# Reshaping a minibinder for a DUF2750 protein

The target is a DUF2750 domain-containing protein from Motiliproteus sp. MSK22-1.

Target sequence: MPYRLEDGQLESLLALSSEERYRHFLEKVADWEQLWGARDEQGWLVQATSTNQAYISLWPHPAFATDAIRRHFPGNFEEEIDFEYLLNEWLPLLKQENIKISIFPDRQWHSVLVDVEKFESDLRQEMKKYQ

Starting binder: GPPDVVTVAALIVRDDGGETDEDIVQRAVRYARSAKRRVEEVLGVNYRIESISIKAIRTENYADGSSATWYLVSAVLVRADEPVDDDDIPIYV

Predicted structure:
Amino acid sequence: MPYRLEDGQLESLLALSSEERYRHFLEKVADWEQLWGARDEQGWLVQATSTNQAYISLWPHPAFATDAIRRHFPGNFEEEIDFEYLLNEWLPLLKQENIKISIFPDRQWHSVLVDVEKFESDLRQEMKKYQ
Amino acid sequence: GPPDVVTVAALIVRDDGGETDEDIVQRAVRYARSAKRRVEEVLGVNYRIESISIKAIRTENYADGSSATWYLVSAVLVRADEPVDDDDIPIYV
């Protein structure tokens, strides 16, 4: 179901800067309309910064999430979020609750942290390339 | 050192076909206990669950008559000197 990830791409993409991973996320998700979050049996993981800013994390492919989740949140696992469900249900909910989005965290959970309005704008702009 | 207080949180979706308010409370308790075990394993020290908060944040109604309710569940974990069997946890709705 996920797009093919070639040999060596996992490591090379995880080694990119957070800004480069953000752009890569937008490109892959706009093209393939597939993305993954982290959850356990009961629900979807919500984290907070040291200043109490709530956020969730998203990846463009499950292979990028596995090690980060196993290292930091044992018992959680990656799960696909339906693309239309993301746009129609998740984004309004996250905006309402002031929950930001950590896009494509690396193994140390470093990432761009973006608000919902900017994320949706960037994603929809990228989607225009595939119309 | 490990922090004296840790907050854990999750988004939970209520199944409109079979889950009651009490079912959501029990899911929140299961989440808090599982999250505590994870935090204890990762940090190597004991915690107790001081409180659980459950906030209904959104209900979406679908054309077929079904619905989904989203909850933000959080739990406050506080450092303990020895392992704790968490019972009688204050739950705030």

None of these binders has been made or tested, and every structure and binding effect described here is a prediction.

## V8→S

The first candidate changes V8, a residue in the binder's first strand with no lasting target contact. With V8→S in place, the binder is predicted to outbind the starting design. Serine makes no steady contact either, so the contacts do not explain the gain. This candidate becomes the template, the best design so far and the base for further swaps.

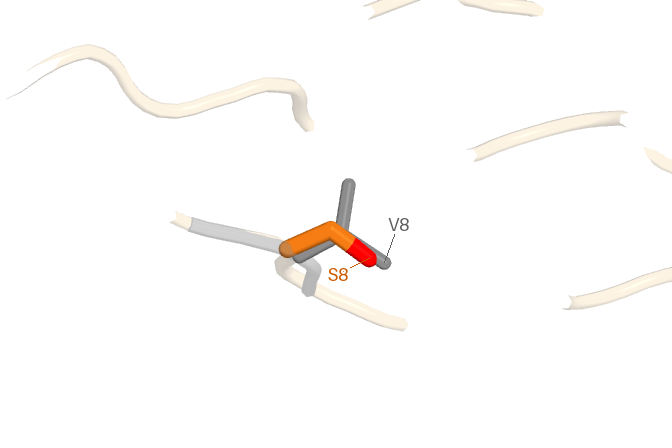
V8→S, with the old side chain in gray and the new one in orange; target residues, blue in these close-ups, are too distant to appear. The close-ups each come from a single predicted structure, whose polar contacts are dashed; the text goes by what most predictions agree on, which may be fewer bonds.

## V42→L, T59→V, E60→K and Y62→R

In the binder's first helix, V42 rests on the target's P74. In the second strand, T59 has no steady partner, while E60 lies against the target's E89, acid beside acid. Y62, in the following loop, hydrogen-bonds to that same glutamate.

Against the target, this candidate is predicted to perform better than the template. L42 stays on P74, V59 gains the target's L93, and K60 only grazes its N88 and P92. R62 lies against those two residues, forms a backbone hydrogen bond with N88, and reaches the target's L87 backbone. It also makes a salt bridge with the target's E120, although the positive R124 is close by.

Relief of charge repulsion, added nonpolar contact and a better anchored loop may all help, but no swap can be credited alone. All four pass into the template.

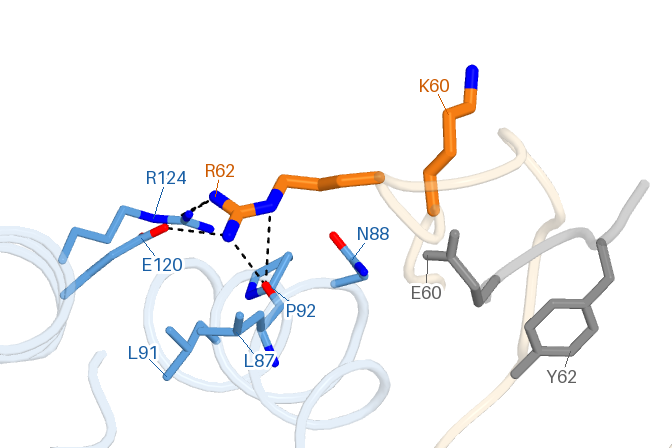
Y62→R and E60→K near target L87, N88, P92, E120 and R124, with the old binder laid onto the new pose.

## R30→Q, Y31→R, V59→I and L72→Y

The binder's helix residues R30 and Y31 both touch the target's Q42, and Y31 also meets its D40. On the binder's second and third strands, V59 and L72 contact target L93 and V46, respectively.

The prediction places this candidate below the template. Q30 hydrogen-bonds to Q42, R31 forms a salt bridge with D40, I59 adds the target's E89 and Q96, and Y72 adds its I99. These gains do not account for the decline, and the responsible swap is unknown. The template stays.

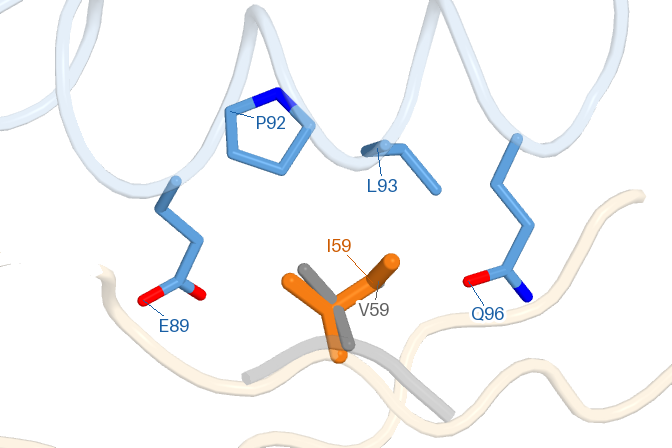
V59→I beside target E89, P92, L93 and Q96.

## A63→L

The binder's loop residue A63 sits against the target's N88. With A63→L, the modelled binder holds the target about as tightly as before. Leucine finds only the same polar partner, which probably offers little to a larger hydrophobic group. Alanine is kept.

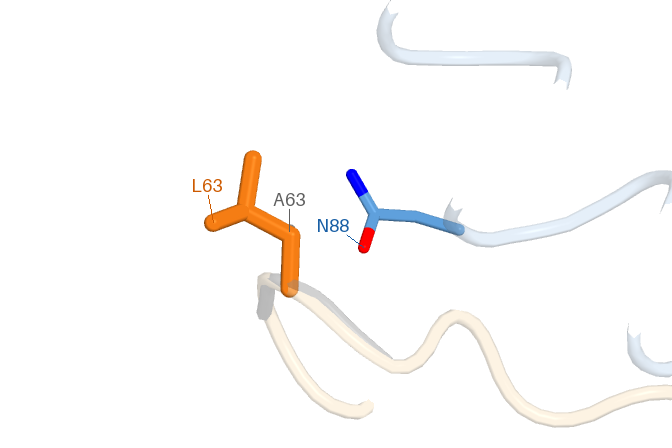
A63→L next to target N88.

## R62→H

The binder's R62 ties its loop to target L87, N88, P92 and E120. When introduced into the template, R62→H has little effect on predicted binding. Histidine preserves the backbone bond to N88 and the packing on N88 and P92. It gives up the L87 and E120 bonds but also escapes the like charge of the target's R124. The salt bridge therefore seems dispensable, though the template retains arginine.

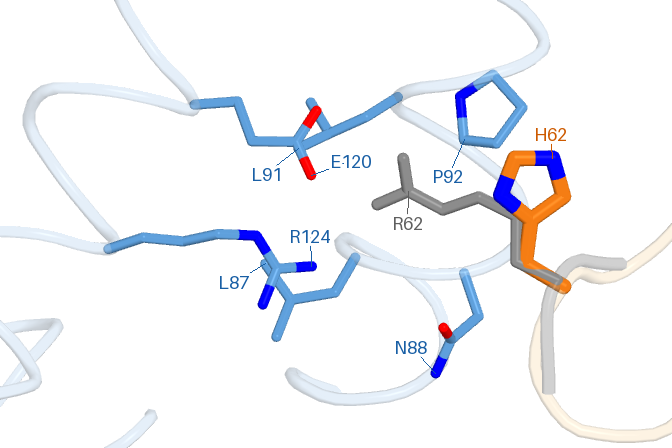
R62→H among target L87, N88, P92, E120 and R124.

## A68→H

A68, in the binder's third strand, just brushes the target's E89. Swapping it for histidine leaves predicted binding essentially as is. H68 lies against E89 and hydrogen-bonds to it, but such a bond may only replace one the glutamate could make with water. The swap is not adopted.

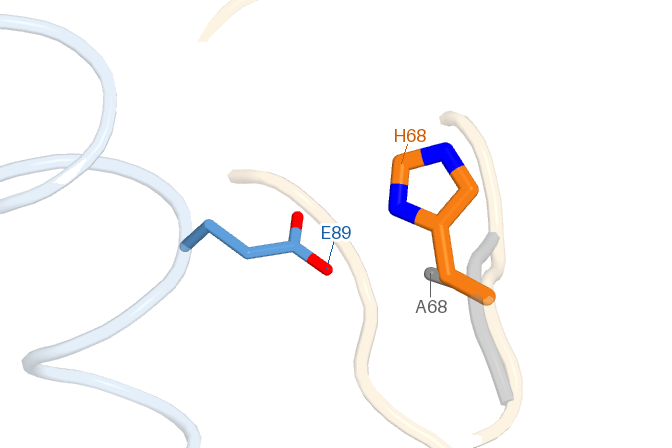
A68→H beside target E89.

## R62→M

This candidate returns to the binder's R62, with its hold on target N88 and P92 and its bonds to L87 and E120. With R62→M in place, the binder is predicted to underperform the template by a wide margin.

Methionine keeps only a faint contact with N88, and even the backbone bond disappears. Elsewhere, the binder's R58 loses its bond to the target's Q96. Since histidine manages without the salt bridge, the likelier problem is that this nonpolar side chain fails to keep the loop seated. R62 remains.

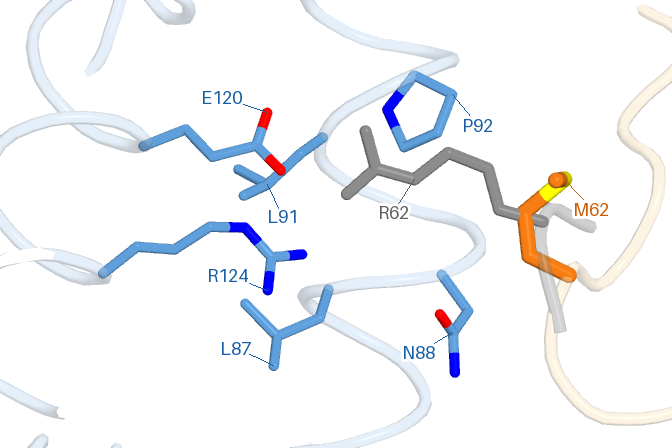
R62→M with target L87, N88, P92, E120 and R124.

## L11→Y

L11, in the binder's first strand, pairs backbone to backbone with the target's W44 and rests against its V46. The L11→Y candidate is predicted to perform far worse than the template. No reliable bound arrangement emerges, so its contacts cannot be read. A plausible reason is that the bulky, hydroxyl-tipped ring fits poorly where the two strands meet. Leucine stays.

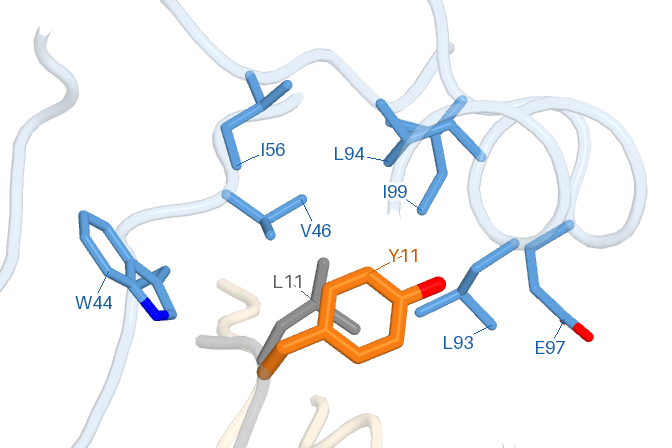
L11→Y near target W44, V46, I56, L93, L94, E97 and I99.

## L11→R

Here arginine replaces the same binder leucine, the partner of target W44 and V46. The computed outcome puts L11→R far below the template. Again, the position of the binder is uncertain. A long, charged side chain would be expected to suit these hydrophobic surroundings badly, and the swap is dropped.

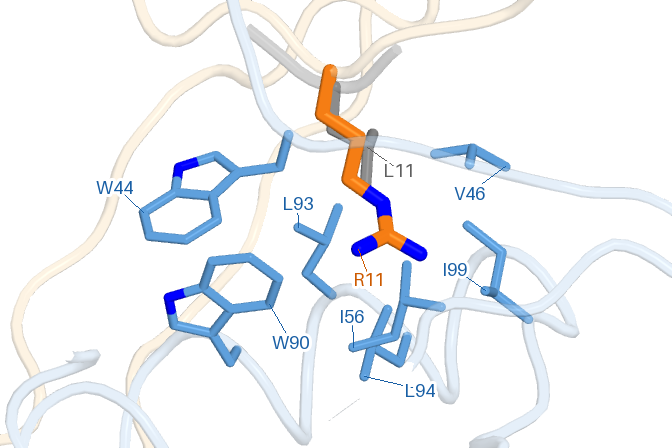
L11→R laid onto the earlier design's pose, near target W44, V46, I56, W90, L93, L94 and I99.

## A10→L, I57→V, A68→E and L72→Q

These swaps span three binder strands. A10 touches the target's G43, I57 lies on its L93 and E97, A68 grazes its E89, and L72 meets its V46.

With all four, the binder is predicted to grip the target much less tightly. L10 adds the target's Q42, V57 keeps its predecessor's partners, and E68 hydrogen-bonds to the target's Y85. Q72 leaves V46 and only skims target E97 and I99. Losing that hydrophobic contact could be costly, as could placing an acid near E89, but the effects cannot be separated. None of the four is kept.

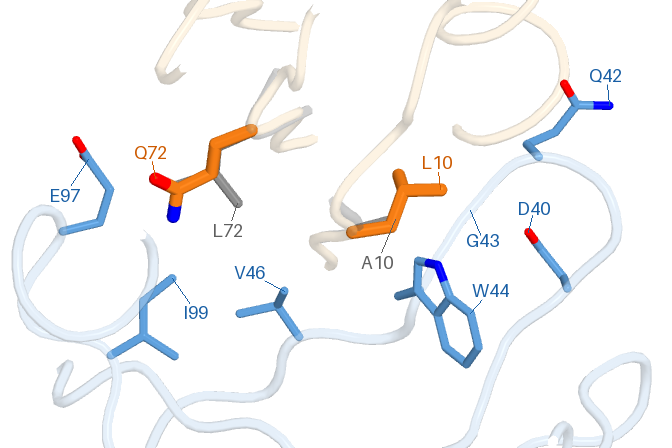
A10→L and L72→Q with target D40, Q42, G43, W44, V46, E97 and I99.

## K55→R

K55, in the binder's second strand, forms a salt bridge with the target's E97. Introducing K55→R makes no appreciable difference to predicted binding. Arginine forms the same bridge, suggesting that either positive side chain serves. The template keeps lysine.

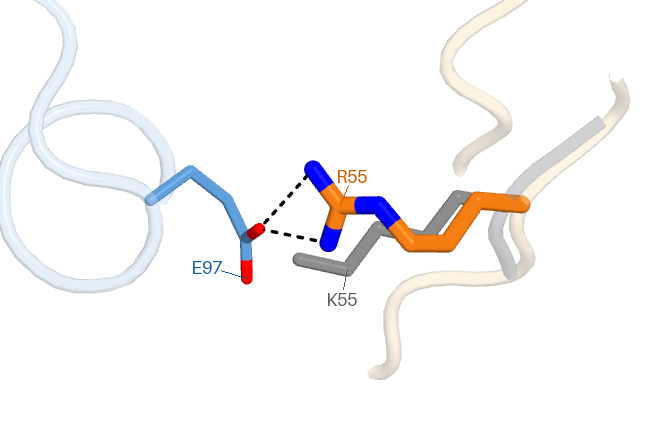
K55→R facing target E97.

## R62→K

Lysine now takes the place of the binder's R62, which contacts target L87, N88, P92 and E120. This swap leaves computed binding about where it was. K62 retains the N88 backbone bond, the packing on N88 and P92, and the E120 salt bridge, while losing the bond to L87.

Arginine, histidine and lysine all preserve the hold on N88 and P92, and methionine does not, so that hold is probably what counts. The template is unchanged.

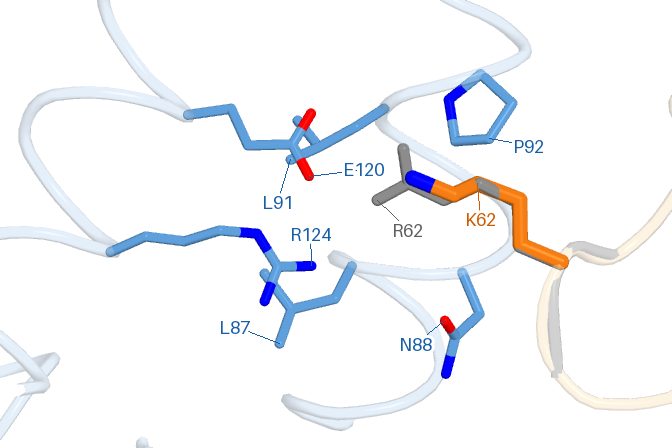
R62→K among target L87, N88, P92, E120 and R124.

## L11→F

This candidate puts phenylalanine at the binder's L11, beside target W44 and V46. With L11→F in place, the binder is predicted to fall far short of the template.

F11 keeps both contacts and also reaches the target's L93 and I99. However, binder A10, R58 and N61 lose contacts with target G43, Q96 and N88, respectively. The ring may be wedging the surfaces out of alignment. All three replacements are larger than leucine and all do badly, which points to a size limit that hydrophobicity cannot overcome. L11 is retained.

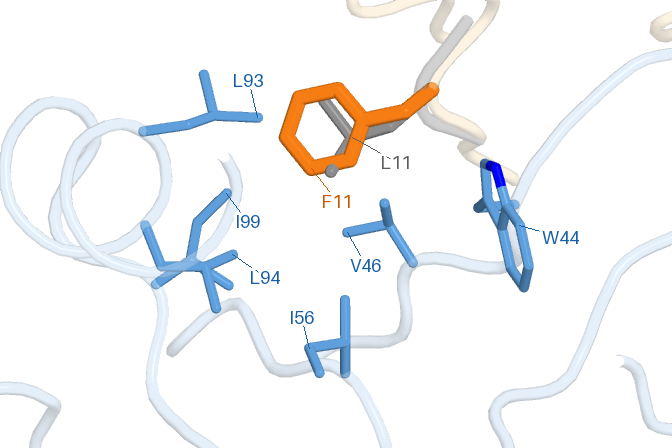
L11→F near target W44, V46, I56, L93, L94 and I99.

## A10→Q

A10, in the binder's first strand, lies against the target's G43. The A10→Q candidate is predicted to perform on par with the template. Glutamine hydrogen-bonds to the target's D40 and G43 backbone and touches its Q42. Meanwhile, binder I12 and Y31 lose their contacts with Q42 and D40, so the swap may simply trade one set of interactions for another. It is not carried forward.

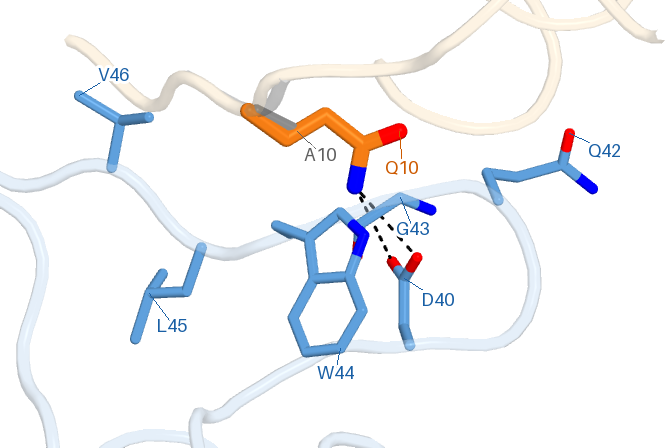
A10→Q beside target D40, Q42, G43 and W44.

## N61→Y

N61, at the end of the binder's second strand, rests on the target's N88 and hydrogen-bonds to its E89. The prediction ranks N61→Y below the template. Tyrosine makes only slight contact with target N88 and P92, and the neighboring binder R62 loses its hold on L87 and N88. The large ring seems to unseat the loop, so asparagine stays.

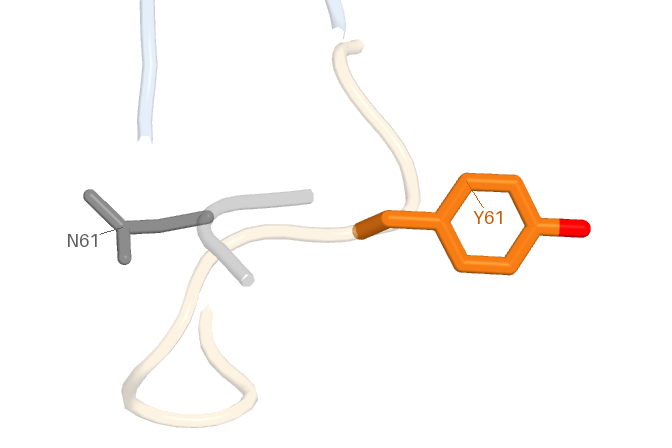
N61→Y, with the old binder laid onto the new pose and no target residue near enough to be drawn.

## A10→L

This time leucine alone replaces the binder's A10, the neighbor of target G43. With A10→L, the binder is expected to hold the target about as tightly as the template does. L10 spreads across target Q42, G43 and W44, but as with glutamine, binder I12 and Y31 give up contacts. This neutral result suggests that the large drop in the earlier candidate containing A10→L came from its other swaps or from their combination. Alanine remains.

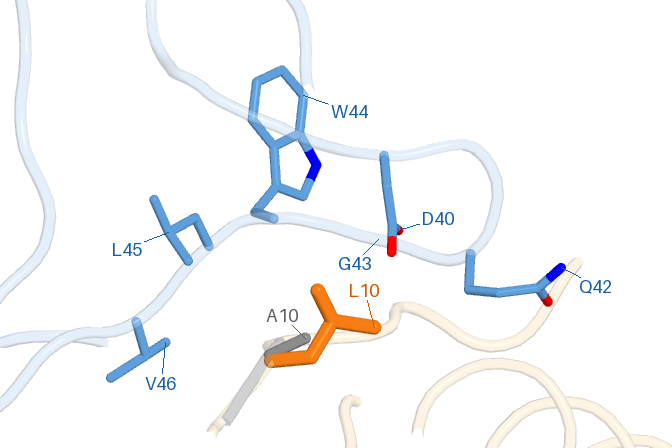
A10→L beside target D40, Q42, G43 and W44.

## The resulting binder

The best design carries V8→S, V42→L, T59→V, E60→K and Y62→R. It has a confidently modelled interface and is predicted to bind far better than the starting design.

Final binder: GPPDVVTSAALIVRDDGGETDEDIVQRAVRYARSAKRRVEELLGVNYRIESISIKAIRVKNRADGSSATWYLVSAVLVRADEPVDDDDIPIYV

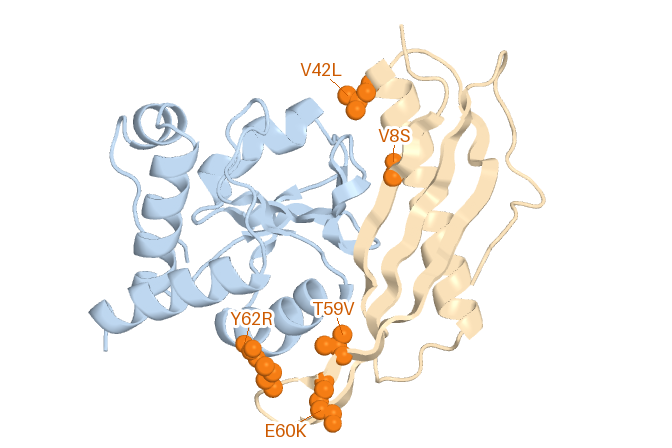
The whole final complex, with the target in pale blue, the binder in pale orange and the side chains that differ from the start as orange spheres.

## What this target wants from a binder

The predictions favor a binder strand that pairs with the target's W44 and V46 through A9 and L11. Position 11 is highly sensitive: leucine suits it, while aromatic rings and arginine are best avoided. In the best design, binder I57, V59, W70 and L72 cover the nonpolar surface around target V46, Y85, W90 and L93, and R38 and L42 meet its P74, although none of these was tested individually.

The models also favor a loop seated on target N88 and P92. That calls for a small polar residue such as asparagine at binder position 61, and arginine, lysine or histidine at 62. Tyrosine at 61 and methionine at 62 both loosen this hold.

Either lysine or arginine at binder position 55 complements the target's E97. Keeping acids away from its E89 looks sensible, though that evidence comes only from combined swaps. Binder positions 10, 63 and 68 accept some larger side chains without predicted benefit, so extra contacts there appear to matter less than preserving the strand pairing and the seated loop.